Student: The target is a DUF3168 domain-containing protein from Corynebacterium, possibly just one domain of it, and the binder is a 67-residue minibinder.

Target sequence: MAPDVLKIIIDQLSETTGVWVADVLPPAGDLAGELPCVRVDELPGTSKLIPWQITGDVELQELGIDIDVLGASRYETRELRERIHQVMMRLPATITAVTRVQAAATFHTRPDLNPGIRRVGAEYLVTARTE

Starting binder: HSEEEIIVKLIPTPNGIVLKFPDENGNPVMWRIDSEADVPAVLAEDGVTELVRDAGLNRYLARRRVQ

In silico complex, binder last:
């Protein structure tokens, strides 16, 4: 059974940061009270098999992971995104199922329709064992 | 015009050896492998054509094709 990479990431980030971390944002009526918060989602169509010659007979999958950090200020998002980046890049060292992480797009400003919210986002390519 | 030099750091961990190096855009990659013997094959997937081991700093100096 392939590991649930999205759940692993959500759990690691939630434990480390102590903020809302999920594959959905808080409901709109609750959002301001839950800032800063983090959304983690799998990018569609990004799974692919990695040649197993390098890893022996173990088949691998690569997934795209999108991360949004929402906060009330740039400073609030800056501290949180730096911590998230460190957790993400350390996954190959800390999680047996994860073998490779690439920061495909490092954190950068993203637009948000709510002028009171600062949003920054990043994209990571995460490779994991299928067993 | 078609090659760049990069540094590949080796970070020993309880789960294996983690290679740290930049991708073609300069963004970080962390890749765990089982053995240092696998380094040439692993880095060839990223376009590396030449490697020089720098044991004093636990790294490789590498030459990589760029698109």
């Amino acid at each position: 059974m392939a590991p649930d990479v999205l759940k692993i990431i959500i759990d690691q980030l939630s434990e480390t940061t102590g903020v809302w971390v999920a594959d959905v944002l808080p409901p709109a009526g609750d959002l301001a009270g839950e800032l800063p918060c983090v959304r983690v989602d799998e990018l569609p169509g990004t799974s692919k098999l990695i040649p197993w010659q390098i890893t022996g007979d173990v088949e691998l999958q690569e997934l795209g992971i999108d991360i949004d950090v929402l906060g009330a200020s740039r400073y609030e998002t800056r501290e949180l995104r730096e911590r998230i980046h460190q957790v993400m890049m350390r996954l190959p060292a800390t999680i047996t199922a994860v073998t490779r992480v690439q920061a495909a797009a490092t954190f950068h400003t993203r637009p948000d329709l709510n002028p009171g919210i600062r949003r920054v986002g990043a994209e990571y390519l995460v490779t994991a064992r299928t067993e | 015009h078609s090659e760049e030099e990069i540094i590949v750091k080796l970070i020993p961990t309880p789960n294996g050896i983690v290679l740290k190096f930049p991708d073609e855009n300069g963004n970080p990659v962390m890749w765990r492998i089982d053995s240092e013997a696998d380094v040439p094959a692993v880095l060839a997937e990223d376009g590396v054509t030449e490697l020089v081991r720098d044991a004093g700093l636990n790294r490789y100096l590498a030459r990589r094709r760029v698109q």

Where do they meet?

Tutor: The site includes the target's T99–A105 strand, the helical residues M89–T94, and a loop bearing W52 and I54. The binder's third strand pairs with that target strand, and its helix lies by I54. All structures and binding outcomes here are computed, not measured.

Student: In the binder's helix, D38 only grazes target I54. Is predicted binding stronger or weaker with D38→W?

Tutor: Neither; about equal. Tryptophan rests against I54, but that contact apparently adds little. The starting design remains the running best.

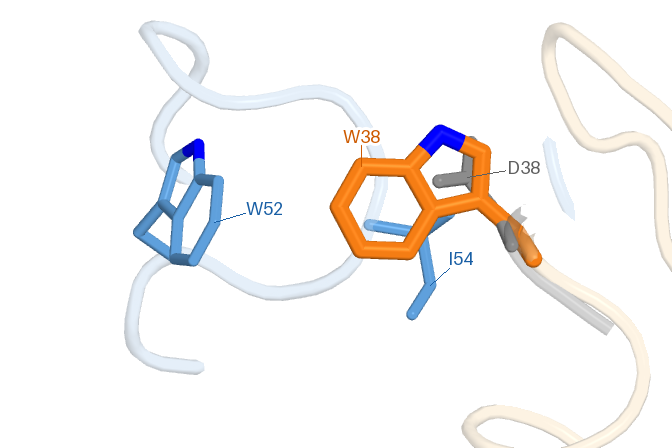
D38→W near target W52 and I54, with the old side chain gray, the new one orange and target residues blue. Here and below, any dashes link polar atoms that lie close in one sampled model; the text counts only contacts that most of the models share.

Student: Binder loop residue N15 brushes target A93 and T96. Would I regret ordering N15→L?

Tutor: No, predicted binding improves. Leucine nestles against target A93, T94 and I95, probably covering nonpolar surface that suits asparagine poorly. This mutant becomes the running best.

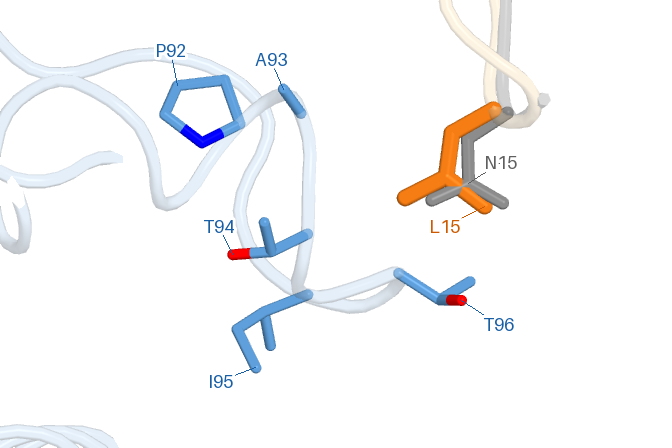
N15→L beside target P92–T96.

Student: On the binder's third strand, N27 hydrogen-bonds to the backbone of target A103 and A104, and W31 leans on target R100. Do N27→F and W31→Y together raise predicted binding?

Tutor: They don't; they lower it sharply. Y31 still meets R100, while F27 touches target A103 and T106 but cannot make asparagine's hydrogen bonds. That loss is a plausible cause, though either mutation could contribute.

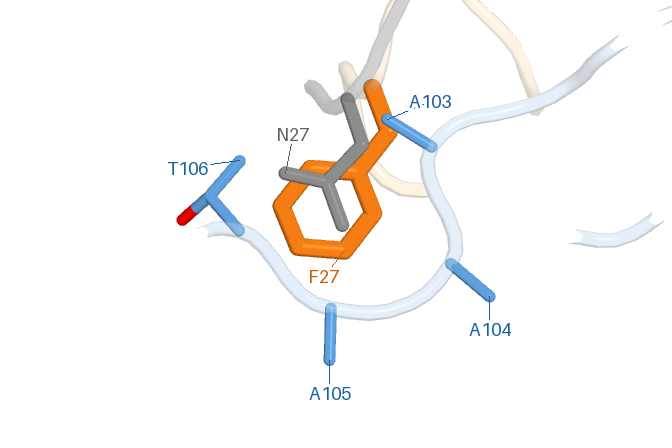
N27→F beside target A103–T106.

Student: On that strand, P28 contacts target M89 and A103, and R32 hydrogen-bonds to the backbone of target P92, I95, T96 and V98. Is P28→L with R32→K an improvement or a liability?

Tutor: A liability, in the prediction. Lysine keeps those hydrogen bonds but loses packing against T96, and leucine loses it against A103. The fit may be looser at either position.

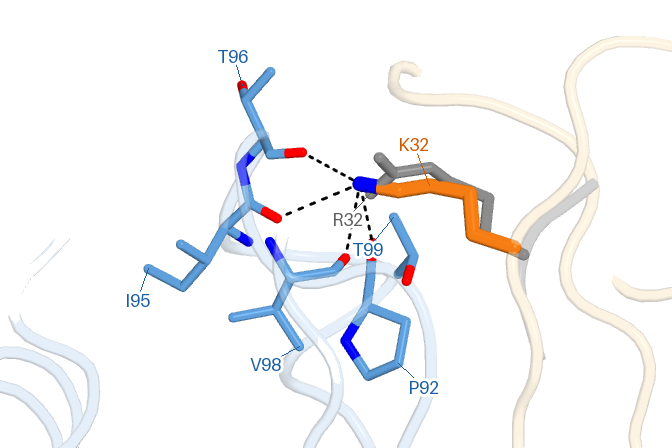
R32→K among target P92, I95, T96, V98 and T99.

Student: Back to binder W31, against target R100. Stronger or weaker with W31→E?

Tutor: Predicted binding is about equal. Glutamate forms a salt bridge with R100, which may just offset losing the large ring. The running best keeps W31.

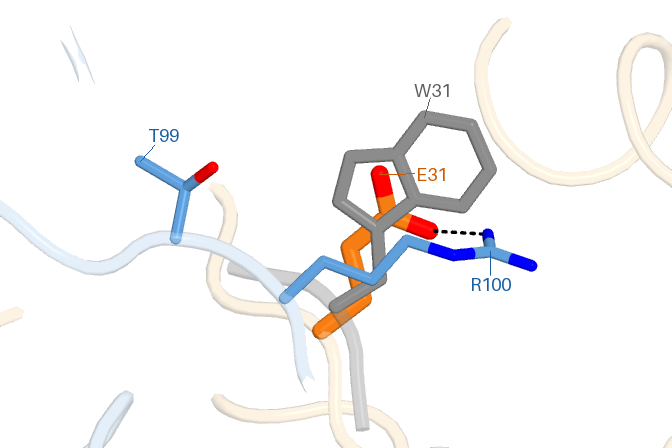
W31→E beside target T99 and R100.

Student: Binder L15 touches target A93, T94 and I95, and D46 in the binder's helix forms a salt bridge with target R100. Would I regret L15→M with D46→A?

Tutor: Probably; predicted binding gets worse. Methionine keeps leucine's contacts and adds target T96, while alanine has no lasting contact. I suspect the missing salt bridge, but this pair cannot establish that.

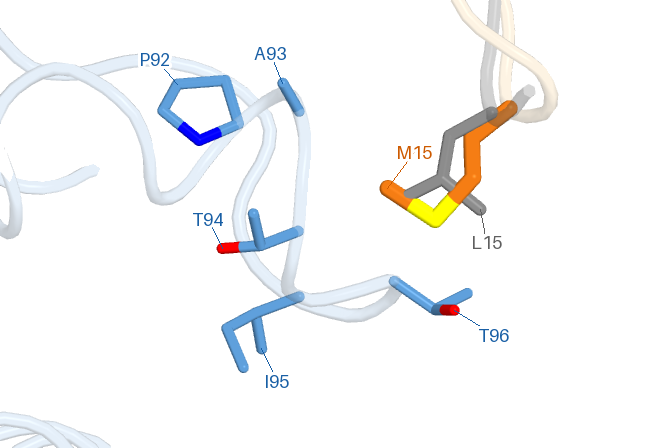
L15→M beside target P92–T96.

Student: Take binder R32 alone, with its hydrogen bonds to the target backbone between P92 and V98. Does R32→I raise binding?

Tutor: It doesn't; predicted binding drops steeply, and the mutant cannot be placed reliably on the target. Isoleucine is short and has no side-chain hydrogen-bond donors, so it likely removes an anchor.

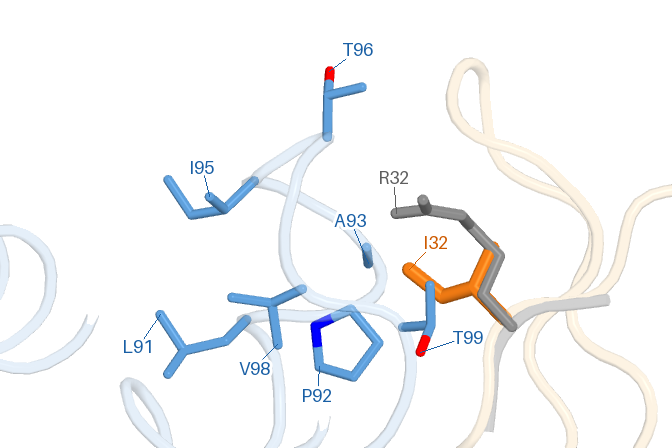
R32→I laid onto the earlier design's pose, near target P92, I95, T96, V98 and T99.

Student: V18, on the binder's second strand, touches target A93. E45, in its helix, has no persistent target contact in the running best. Do V18→I and E45→R help or hurt?

Tutor: They improve predicted binding. Isoleucine reaches target P92 as well as A93. Arginine hydrogen-bonds to the backbone of target P51 and lies against W52, while binder D38 and A41 settle against target I54. Either mutation could explain the gain, and both enter the running best.

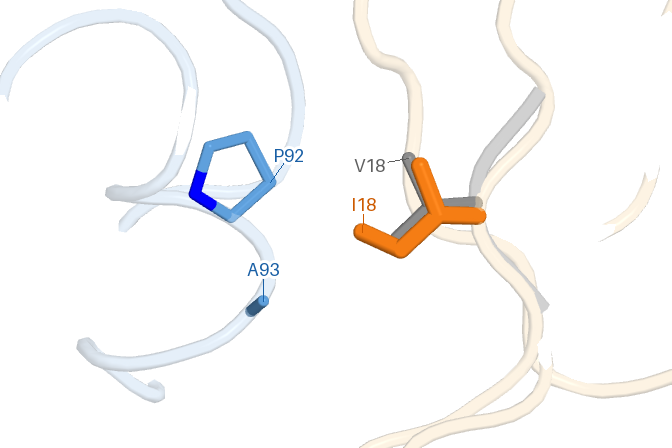
V18→I beside target P92 and A93.

Student: On the binder's third strand, V29 contacts target R100 and Q102, and W31 now contacts target W52 and R100. Stronger or weaker with V29→I and W31→Q?

Tutor: Stronger, as modelled. Isoleucine keeps valine's partners. Glutamine gives up W52 but hydrogen-bonds to R100 and the backbone of target T99. Those bonds may be worth more than the ring's bulk, though I29 could also help. Both are carried forward.

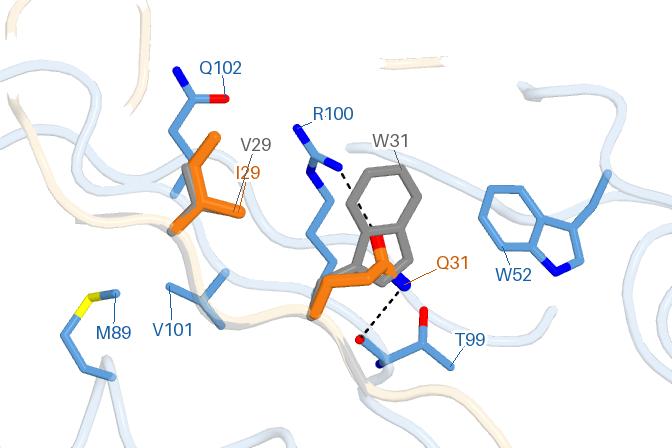
V29→I and W31→Q near target W52, T99, R100 and Q102.

Student: Binder P28 sits against target M89 and A103, while binder R45 engages target P51, W52 and I54. Would I regret P28→K with R45→L?

Tutor: Probably; binding is expected to weaken. Lysine keeps the backbone pairing with A103 but loses proline's packing, and leucine merely skims I54. Binder N27 also loses its hydrogen bond to target A104. The cost could come from both sites.

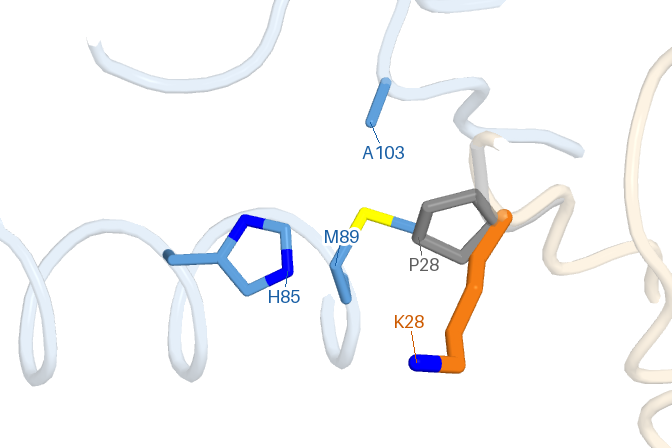
P28→K near target H85, M89 and A103.

Student: Binder L15 covers target A93–I95, and D23, on the second strand, hydrogen-bonds to target Q102. Do L15→Q and D23→T raise binding?

Tutor: They don't; the prediction is lower. Glutamine gains a hydrogen bond to target T96 but leaves T94 and I95. Threonine touches Q102 without hydrogen-bonding. The new bond seems not to repay those losses.

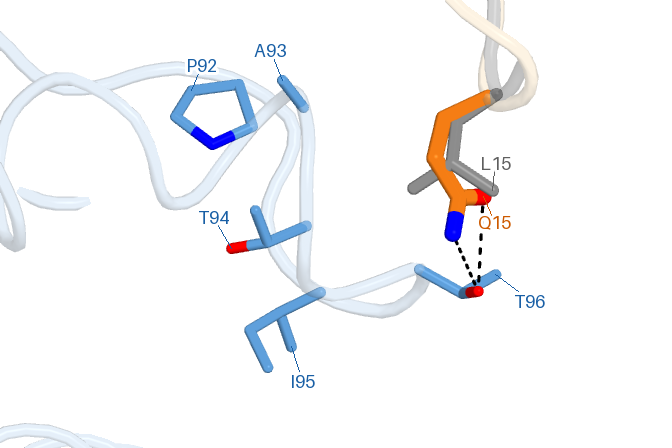
L15→Q beside target P92–T96.

Student: Binder loop residue D34 hardly reaches target T55. Is D34→E an improvement or a liability?

Tutor: Neither; it's predicted to be neutral. The longer side chain rests on T55, apparently too peripheral a contact to matter. D34 stays.

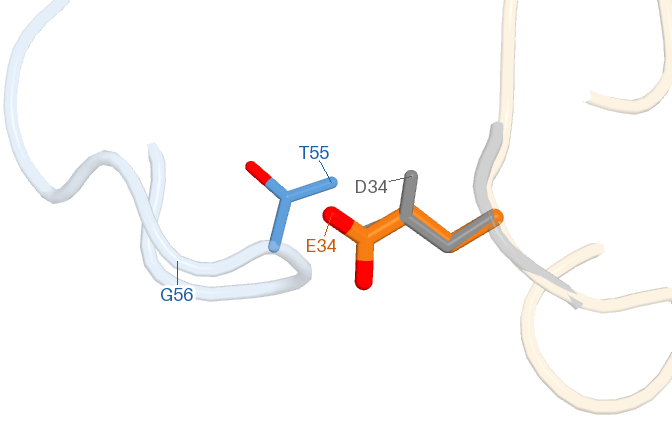
D34→E near target T55 and G56.

Student: Binder N27 hydrogen-bonds to the backbone of target A103 and A104, and M30, on the same strand, lies against target M89. Stronger or weaker with N27→E and M30→A?

Tutor: Much weaker, by prediction. Glutamate lacks asparagine's donor group and loses those bonds. Alanine keeps the backbone pairing with target V101 but no longer reaches M89. The binder's helix also sheds contacts with target W52 and I54. Both large drops involving N27 point to its importance, but neither isolates it.

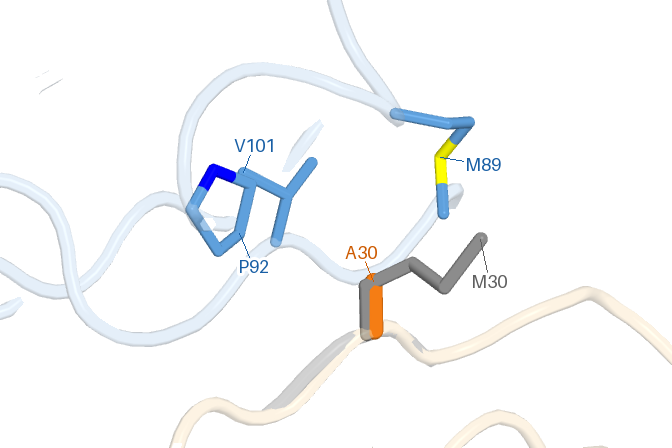
M30→A near target M89, P92 and V101.

Student: Would I regret L15→S alone, replacing the binder leucine against target A93, T94 and I95?

Tutor: Probably; computed binding gets worse. Serine hydrogen-bonds to the A93 backbone but loses leucine's packing, and binder T13 loses contact with A93. This patch seems to favor nonpolar coverage over a hydrogen bond.

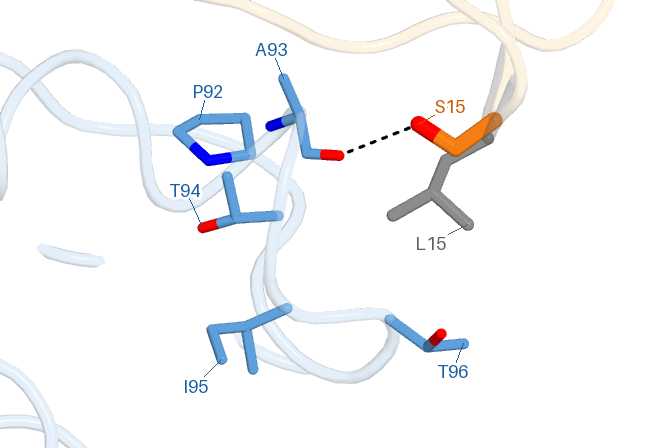
L15→S beside target P92–T96.

Student: Binder Q31 hydrogen-bonds to target T99 and R100, and binder R45 to target P51. Do Q31→R and R45→E raise binding?

Tutor: They don't; predicted binding falls a long way. R31 loses glutamine's hydrogen bonds and puts a positive charge beside R100, while E45 makes no sustained contact. Repulsion and a looser hold near target W52 probably combine.

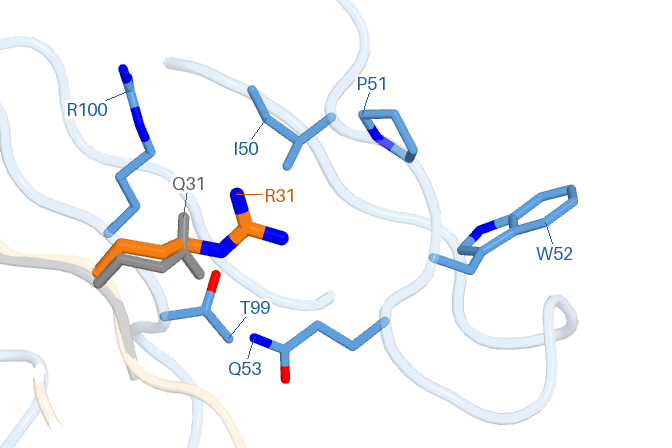
Q31→R near target W52, T99 and R100.

Student: And Q31→M alone, replacing that binder link to target T99 and R100: improvement or liability?

Tutor: A predicted liability. Methionine still lies along R100 but forms neither hydrogen bond, and binder D38 and A41 lose contact with target I54. Since the side chains are similar in size, glutamine's amide likely matters.

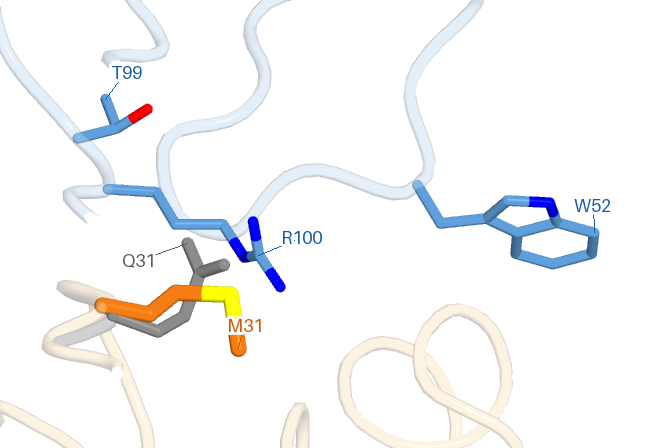
Q31→M near target W52, T99 and R100.

Student: Which design is best overall?

Tutor: The one carrying N15→L, V18→I, V29→I, W31→Q and E45→R. Its predicted binding is far better than the starting design's, and its interface is modelled with confidence.

Final binder: HSEEEIIVKLIPTPLGIILKFPDENGNPIMQRIDSEADVPAVLARDGVTELVRDAGLNRYLARRRVQ

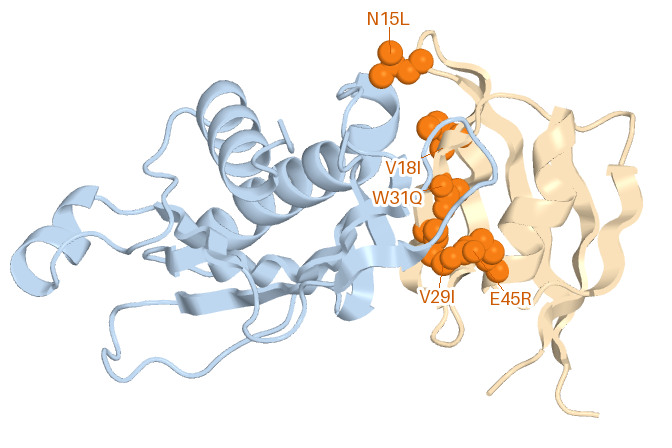
The final complex, with the target pale blue, the binder pale orange and side chains that differ from the start as orange spheres.

Student: So what does this target want from a binder?

Tutor: The predictions favor a strand paired with target T99, V101 and A103, with side chains that hydrogen-bond to exposed target backbone. Binder R32 is the clearest anchor, and Q31 suits target T99 and R100. Nonpolar leucine at binder position 15 suits target A93–I95.

The evidence for the rest comes from paired mutations. It favors keeping the binder's N27 for the target backbone at A103 and A104, P28 and M30 against target M89, and I18 and I29 for packing. It also favors R45 by target P51 and W52, D23 by target Q102, and D46 opposite target R100.

The predictions argue against trading those hydrogen bonds for hydrophobic side chains, placing a small polar residue at binder position 15, and probably putting positive charge beside target R100. Extra bulk at binder positions 34 and 38 brings no predicted gain.